Our target was an FMN-binding protein from Brenneria rubrifaciens, or possibly one domain of it.

The target sequence: MKKLIPAMLTALTLSFSLSAHSSATAPYKDGTYTGKGQGKEGEIEVSVSIKDGQIVNAEVVKHEDTEALMMGVVDNVVPELIEKQDINDVDAVTGATMSSDGVINAIKQALEQAKN

The binder was a nanobody of 117 residues, which started as: QVQLQESGGGLVQAGGSLRLSCKASGITVDESNMTWYRQAPGKERELVALILFGKAPRTVDSVKGRFTISRDNVQNTVYLEMNNLKPEDTAVYYCNAQEFDGGPEYWGQGTQVTVSS

Modelled complex:
Amino acid sequence: MKKLIPAMLTALTLSFSLSAHSSATAPYKDGTYTGKGQGKEGEIEVSVSIKDGQIVNAEVVKHEDTEALMMGVVDNVVPELIEKQDINDVDAVTGATMSSDGVINAIKQALEQAKN
Amino acid sequence: QVQLQESGGGLVQAGGSLRLSCKASGITVDESNMTWYRQAPGKERELVALILFGKAPRTVDSVKGRFTISRDNVQNTVYLEMNNLKPEDTAVYYCNAQEFDGGPEYWGQGTQVTVSS
């Protein structure tokens, strides 16, 4: 019971022309990418996950900064990144600027590797 | 000149509640990163709860739903409300303050919490 109709519906979807988000190419290749940035006390490493051309998660996988500051940074930076999909629109956490900058720069490095 | 004074610790039975206070002087709690840590005998000091400047309160997963951090800007005091206490919560609880990332951290002397079974 094959759905030959899905192929035709795909064509109709194209004629519907509501491939609204990326009319050409998604900005990122699917996968998991790591990036590094300089934190307050040492190097910060992050893992960024891309699915369906979208940033779906970022995690700090290694750091030597203050745990409390890093927790606060992740709690604010990652949701904002997922909402905005553009790391350049994400704000540093004021009370944790050095840790924020390290995380943000690590994410930038990961996203450079993910670019189409 | 910055001083943090913890109070409110003591002996409590499992399932009980305590409210810790951290009264600050020389520093303004609503303009600082405020954090609670604890250290059990033979263990490393561990994070419990935080309020970063301008951000919402947060607790670590091991005490989520049982502990709440808050502050009173008029009294210049930070609280740790601890409910449904367990023997593993037994520790010295420390208040920490930092006005900005990269600046000095200030510590209180700690208050003992002992939870008996």

Both chains are numbered sequentially, so these are not standard antibody numbers. Every structure and binding outcome here was computed, and none was measured.

The site had two main parts. One was a helix running from Glu67 to Asn76, with hydrophobic Leu69 and Met71 and acidic Asp75. The other was a loop, Val93 to Ala96, leading into a helix at Thr97, Met98 and Ser99. Lys40 and Asp65 lay in nearby loops.

In the starting model, the binder's framework Leu47 and its CDR2 residues Leu52 and Arg58 lay against the first helix. Phe53, also in CDR2, met the target's Thr94, while Lys55 reached Asn76 and Val93. Asn33 in CDR1 and Asp101 in CDR3 hydrogen-bonded to the target's backbone. A script chose replacements and made them in the best design so far, which I'll call the working design.

## Variant 1: Arg58→Tyr and Gly102→Ile

Scoring against the target placed Arg58→Tyr with Gly102→Ile below the working design in predicted binding. Arg58 had rested on the target's Met71 and formed a salt bridge with Asp75, while Gly102, in CDR3, only grazed Lys40 and Met98. The variant could not be placed reliably. Tyrosine cannot make that salt bridge, but isoleucine's bulk may also have mattered.

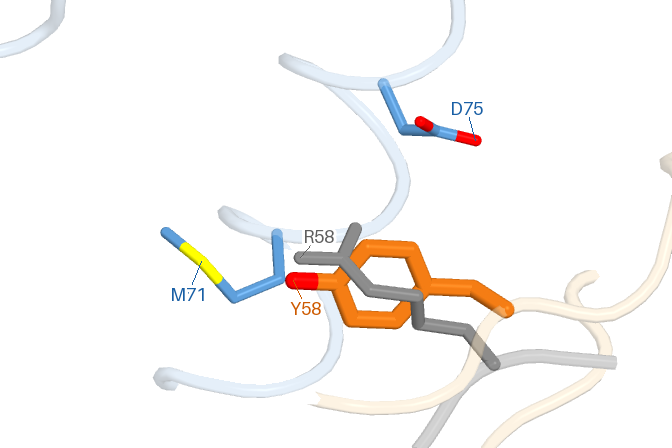
Arg58→Tyr beside the target's Met71 and Asp75, with the old side chain gray, the new one orange and target residues blue. Throughout, dashed lines are the polar contacts of just the one model drawn; the description keeps to bonds found in a majority of the models.

## Variant 2: Leu50→Tyr and Asp101→Leu

Introduced into the working design, Leu50→Tyr and Asp101→Leu produced a large loss in predicted binding. Leu50, in CDR2, had brushed the target's Ala68, Met71 and Gly72. Asp101 had sat against Leu69, Ala96 and Met98, hydrogen-bonding to the backbone of Met98 and Ser99. No trustworthy pose emerged. The start of a helix exposes backbone NH groups that suit a carboxylate, and leucine's side chain cannot satisfy them.

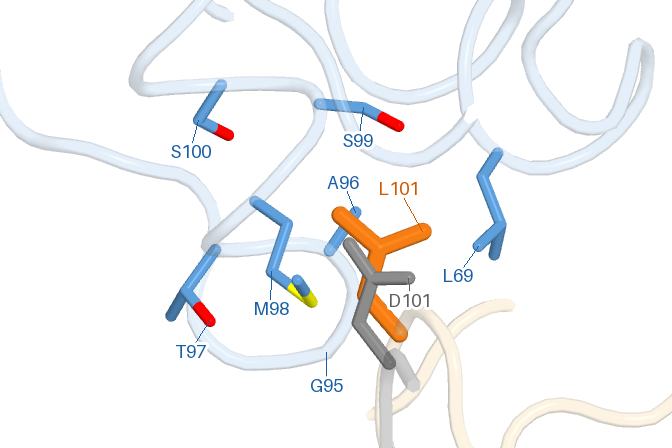
Asp101→Leu near the target's Leu69 and Gly95 to Ser100, with the variant laid onto the earlier pose.

## Variant 3: Thr35→Val and Asp101→Leu

Let's talk about Thr35→Val with Asp101→Leu. The pair badly hurt predicted binding and left the pose uncertain. Thr35, in CDR1, had made only glancing contact with the target's Ala68, and valine is about the same size. Leu101, shared with the previous variant, was the likelier cause, though it was never tested alone.

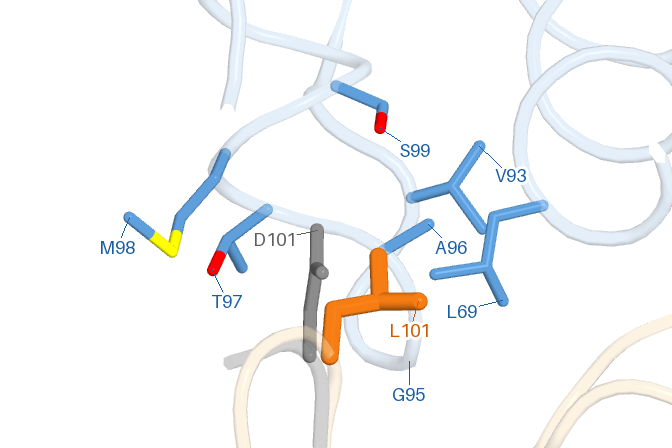
Asp101→Leu near the target's Leu69, Val93 and Gly95 to Ser99, overlaid on the earlier pose.

## Variant 4: Leu50→Tyr and Asp101→Ser

Modeling suggested that, upon Leu50→Tyr and Asp101→Ser, the binder lost much of its affinity. Again there was no dependable pose. Serine can hydrogen-bond, but it is short and uncharged, so it may have been a poor substitute against the target's backbone. Tyr50 could also have crowded the helix.

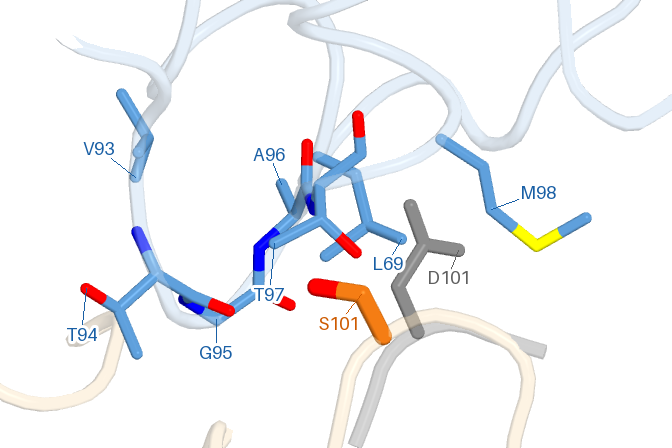
Asp101→Ser near the target's Leu69 and Val93 to Met98, overlaid on the earlier pose.

## Variant 5: Asn33→Trp

What happened to predicted binding with Asn33→Trp was that it went down sharply. Asn33 had touched the target's Leu69 and Gly95 and hydrogen-bonded to the Gly95 backbone. With tryptophan, the model found no convincing arrangement. Perhaps the large ring could not be accommodated with the rest of the binder as it stood. The starting sequence remained our working design.

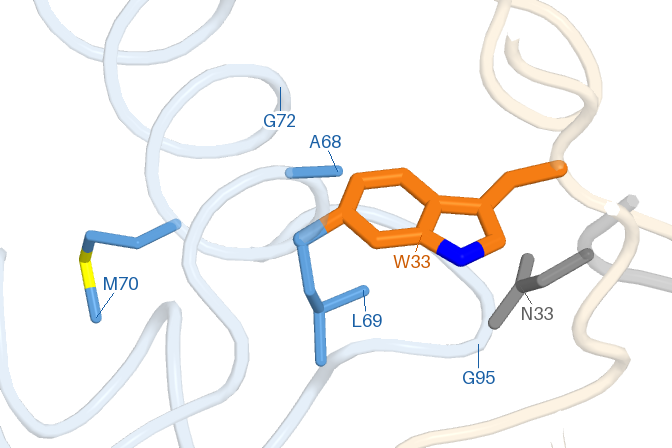
Asn33→Trp near the target's Ala68, Leu69, Met70, Gly72 and Gly95.

## Variant 6: Asn33→Trp and Asp101→Glu

Following Asn33→Trp and Asp101→Glu, the complex was predicted to be more stable, and this became the working design. Trp33 now spanned helix and loop, contacting the target's Leu69, Gly72, Val93, Gly95 and Ala96 and hydrogen-bonding to the Thr94 backbone.

Glu101 kept aspartate's contacts, added packing against Lys40 and Ser99, and gained a hydrogen bond to the Ser99 side chain and a backbone-to-backbone one with Gly95. There were costs: it approached the like-charged Asp65, the binder's Leu52 came away from Leu69 and Gly72, and Lys55 left Val93.

So the same tryptophan that hurt alone belonged to a favorable pair. Glutamate's extra methylene may have let the binder hold the backbone site while making room for the ring. Glu101 was never tried with Asn33, so its effect alone is unknown.

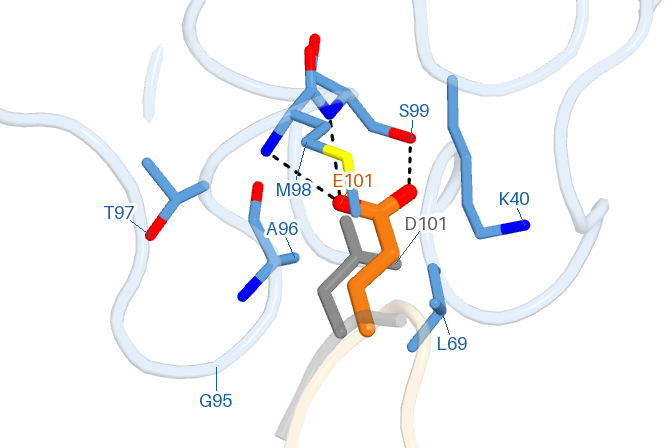
Asp101→Glu near the target's Lys40, Leu69 and Gly95 to Ser99, with the old binder laid onto the new pose.

## Variant 7: Leu50→Val and Gly102→Arg

Scoring placed Leu50→Val with Gly102→Arg far below the working design in predicted binding, with no reliable pose. Leu50 had by now settled against the target's Met71, which the shorter valine might not reach. Arg102 also put bulk and positive charge where glycine had skirted the target's Lys40. Either could have been responsible.

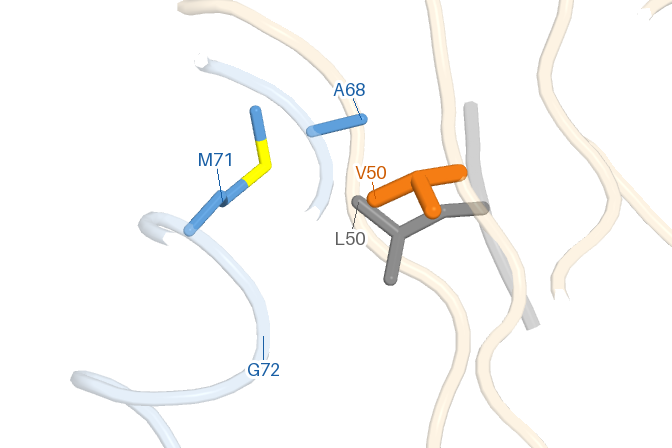
Leu50→Val near the target's Ala68, Met71 and Gly72.

## Variant 8: Arg58→Asn

Introduced into the working design, Arg58→Asn produced a loss in predicted binding. Asparagine still lay against the target's Met71 and hydrogen-bonded to Asp75, but the salt bridge and the packing against Asp75 were gone. This single replacement suggested that a long, positive side chain suited that aspartate better than a short, neutral one.

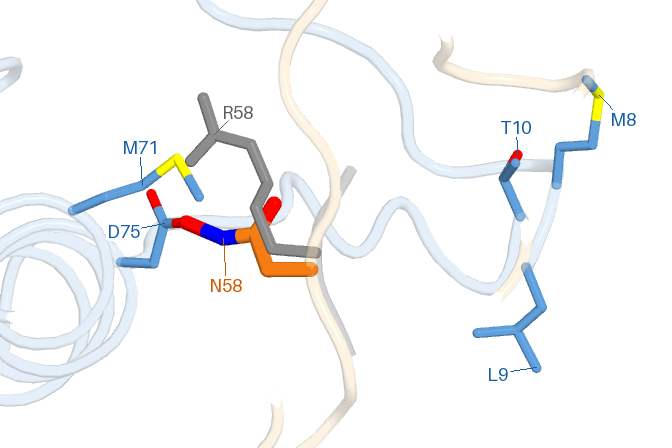
Arg58→Asn with the target's Met71 and Asp75, along with Met8, Leu9 and Thr10.

## Variant 9: Phe100→Tyr and Glu101→Leu

Let's talk about Phe100→Tyr with Glu101→Leu. Together they greatly weakened predicted binding, and the model could not settle on a pose. The binder's Phe100, in CDR3, had scarcely met the target's Gly95, and tyrosine added only a hydroxyl. I would suspect Leu101, which removed the carboxylate facing Met98 and Ser99.

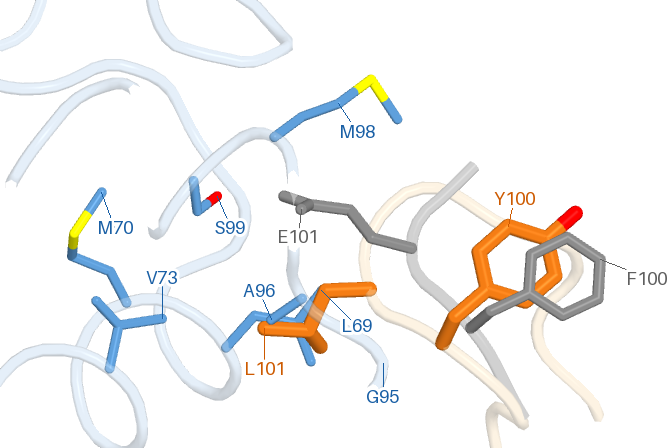
Glu101→Leu and Phe100→Tyr near the target's Leu69, Met70, Val73, Gly95, Ala96, Met98 and Ser99, overlaid on the earlier pose.

## Variant 10: Glu101→Tyr

Modeling suggested that, upon Glu101→Tyr, the binder lost a great deal of affinity. No credible pose remained, and this time position 101 had changed alone. A bulky ring with one neutral hydroxyl apparently could not stand in for glutamate's hydrogen bonds to the target's Met98 and Ser99.

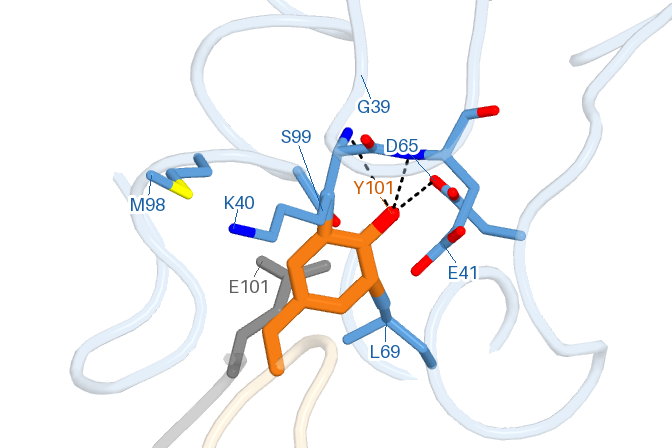
Glu101→Tyr near the target's Gly39 to Glu41, Asp65, Leu69, Met98 and Ser99.

## Variant 11: Leu52→Ala

What happened to predicted binding with Leu52→Ala was that it went up, giving us a new working design. Since variant 6, Leu52 had only brushed the target's Val93, and alanine made no consistent contact. Meanwhile, the binder's Trp33 gained a hydrogen bond to the Gly95 backbone. Trimming an underused side chain may have let the tryptophan seat better.

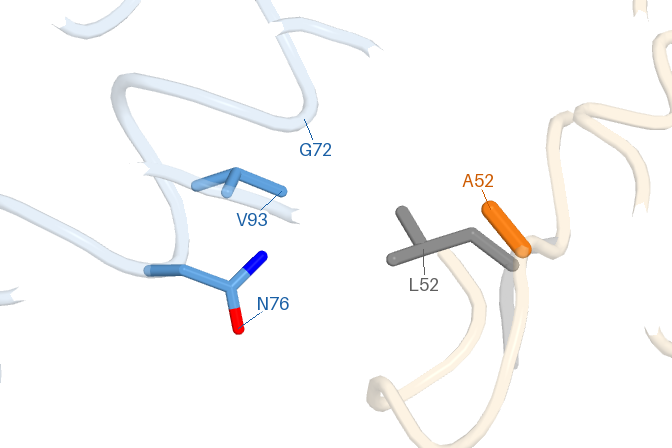
Leu52→Ala near the target's Gly72, Asn76 and Val93.

## Variant 12: Phe53→Asn and Gly102→Tyr

Following Phe53→Asn and Gly102→Tyr, the complex was predicted to be less stable. Phe53 had covered the target's Thr94 and Gly95, whereas asparagine held no lasting contact. Tyr102 merely grazed Lys40, and Trp33 lost its hydrogen bond to Gly95. Losing hydrophobic cover on the loop was a plausible cause, though the tyrosine may have contributed.

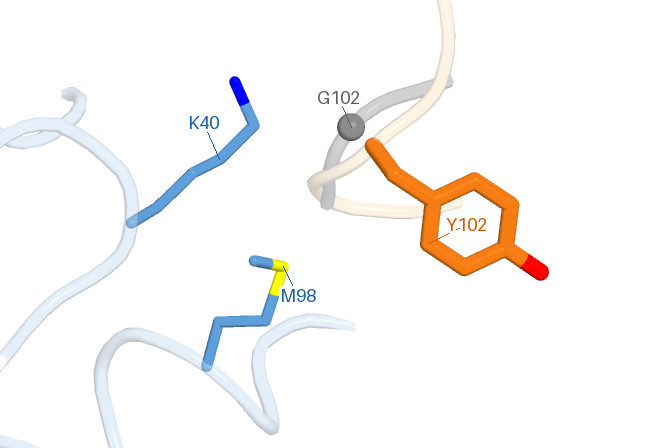
Gly102→Tyr near the target's Lys40 and Met98.

## Variant 13: Leu50→Glu and Gly102→Ala

Scoring put Leu50→Glu with Gly102→Ala far below the working design in predicted binding. Glu50 kept leucine's contacts with the target's Ala68 and Met71 and even added a hydrogen bond to the Gly72 backbone. Ala102 touched as lightly as glycine had, and Trp33 again lost its bond to Gly95. Those contacts hardly explained so large a drop. Burying a charge against a nonpolar patch may have been costly, or CDR3 may have needed glycine's flexibility.

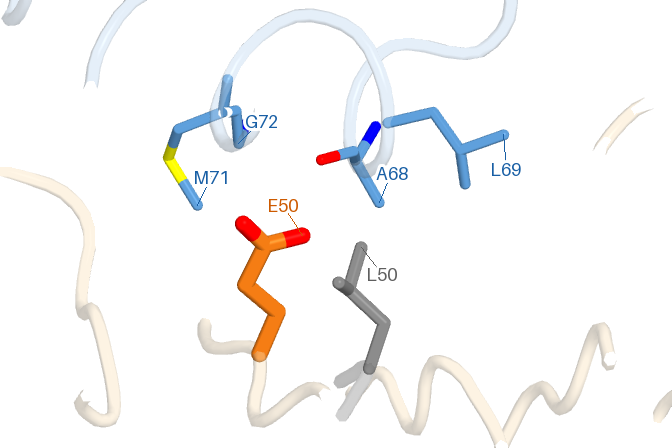
Leu50→Glu near the target's Ala68, Leu69, Met71 and Gly72.

## Variant 14: Phe53→Leu and Glu101→Val

Introduced into the working design, Phe53→Leu and Glu101→Val produced a steep loss in predicted binding, with no well-defined pose. Leucine kept position 53 hydrophobic, but valine's side chain could make none of glutamate's hydrogen bonds to the target. That fitted the earlier losses at 101, without clearing Leu53.

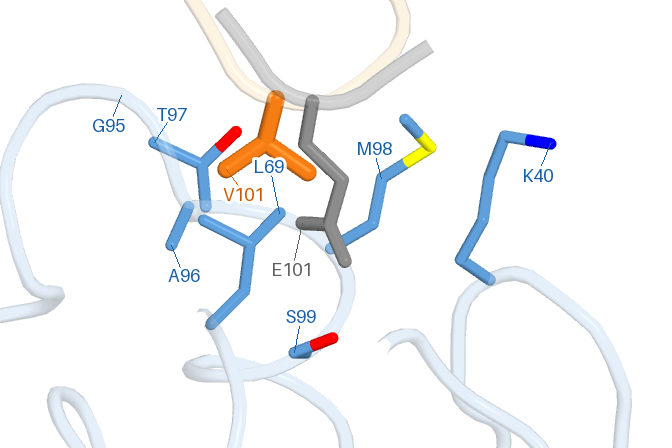
Glu101→Val near the target's Lys40, Leu69 and Gly95 to Ser99, overlaid on the earlier pose.

## Variant 15: Phe53→Ile and Phe100→Asp

Let's talk about Phe53→Ile with Phe100→Asp. The pair greatly helped predicted binding and was carried forward. Ile53 stayed against the target's Thr94 but let go of Gly95, which Asp100 only skimmed, as phenylalanine had. Trp33 lost its hydrogen bond to Gly95, so that bond was evidently dispensable. The contacts did not explain the gain, and neither replacement can be credited alone.

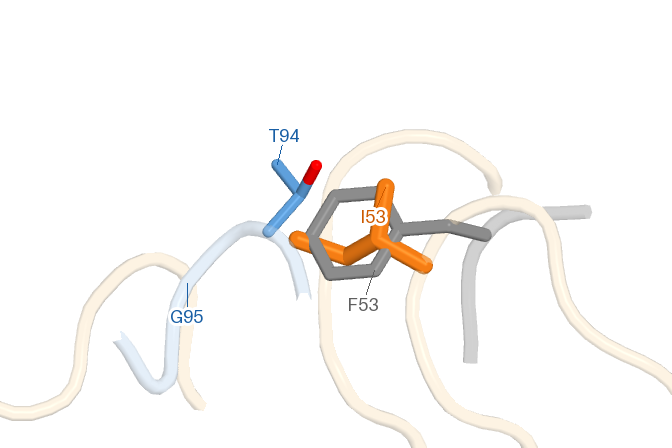
Phe53→Ile beside the target's Thr94 and Gly95.

## Variant 16: Trp33→Phe and Glu101→Asp

Modeling suggested that, upon Trp33→Phe and Glu101→Asp, the binder lost affinity. Phe33 lay against the target's Ala68, Leu69 and Gly72 but gave up the loop, including the hydrogen bond to Thr94. Asp101 retained the backbone hydrogen bonds, which by now included Thr97, and avoided Asp65, but lost the packing and side-chain bond at Ser99. Both smaller residues seemed to reach less of the site, though their effects could not be separated.

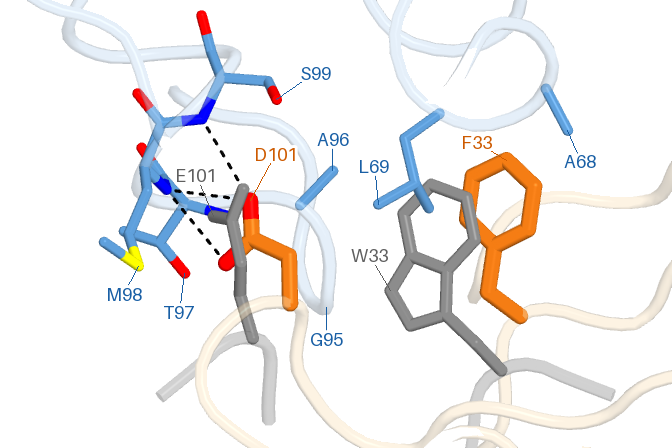
Glu101→Asp and Trp33→Phe near the target's Ala68, Leu69 and Gly95 to Ser99.

## The final design

The best design overall was variant 15, carrying Asn33→Trp, Leu52→Ala, Phe53→Ile, Phe100→Asp and Asp101→Glu. It was predicted to bind far better than the start, with a confidently modeled interface.

Its sequence: QVQLQESGGGLVQAGGSLRLSCKASGITVDESWMTWYRQAPGKERELVALIAIGKAPRTVDSVKGRFTISRDNVQNTVYLEMNNLKPEDTAVYYCNAQEDEGGPEYWGQGTQVTVSS

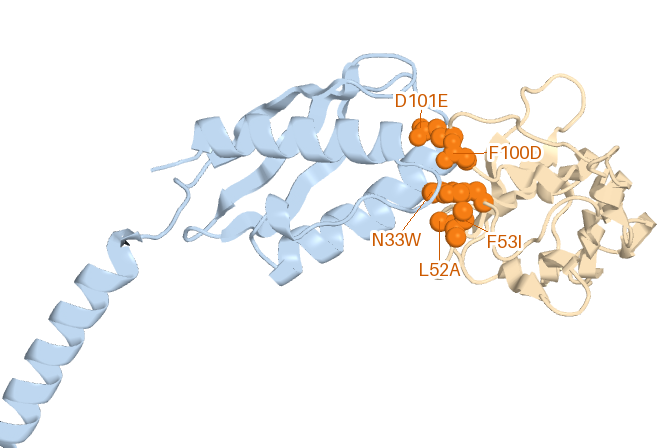
The whole final complex, with the target pale blue, the binder pale orange and side chains that differ from the start as orange spheres.

So what did this target want? Above all, the predictions favored a carboxylate at binder position 101, facing the backbone of the target's Thr97 to Ser99. They favored glutamate there paired with tryptophan at 33, which bridged the target's helix and loop.

Along the helix, they favored Arg58 for its salt bridge to Asp75, and the best design kept hydrophobic Leu47, Leu50 and Val60 around the target's Met71. Near the loop, it had a small residue at 52, hydrophobic Ile53 against Thr94, and Lys55 against Asn76 and Val93. Asp100 came in with Ile53 but had no clear role at the interface.

The predictions argued against an uncharged side chain at 101, tryptophan at 33 without its glutamate partner, and giving up the positive charge at 58. Every variant that replaced Leu50 or Gly102 also fared worse, but those replacements always came with another, so that warning is less certain.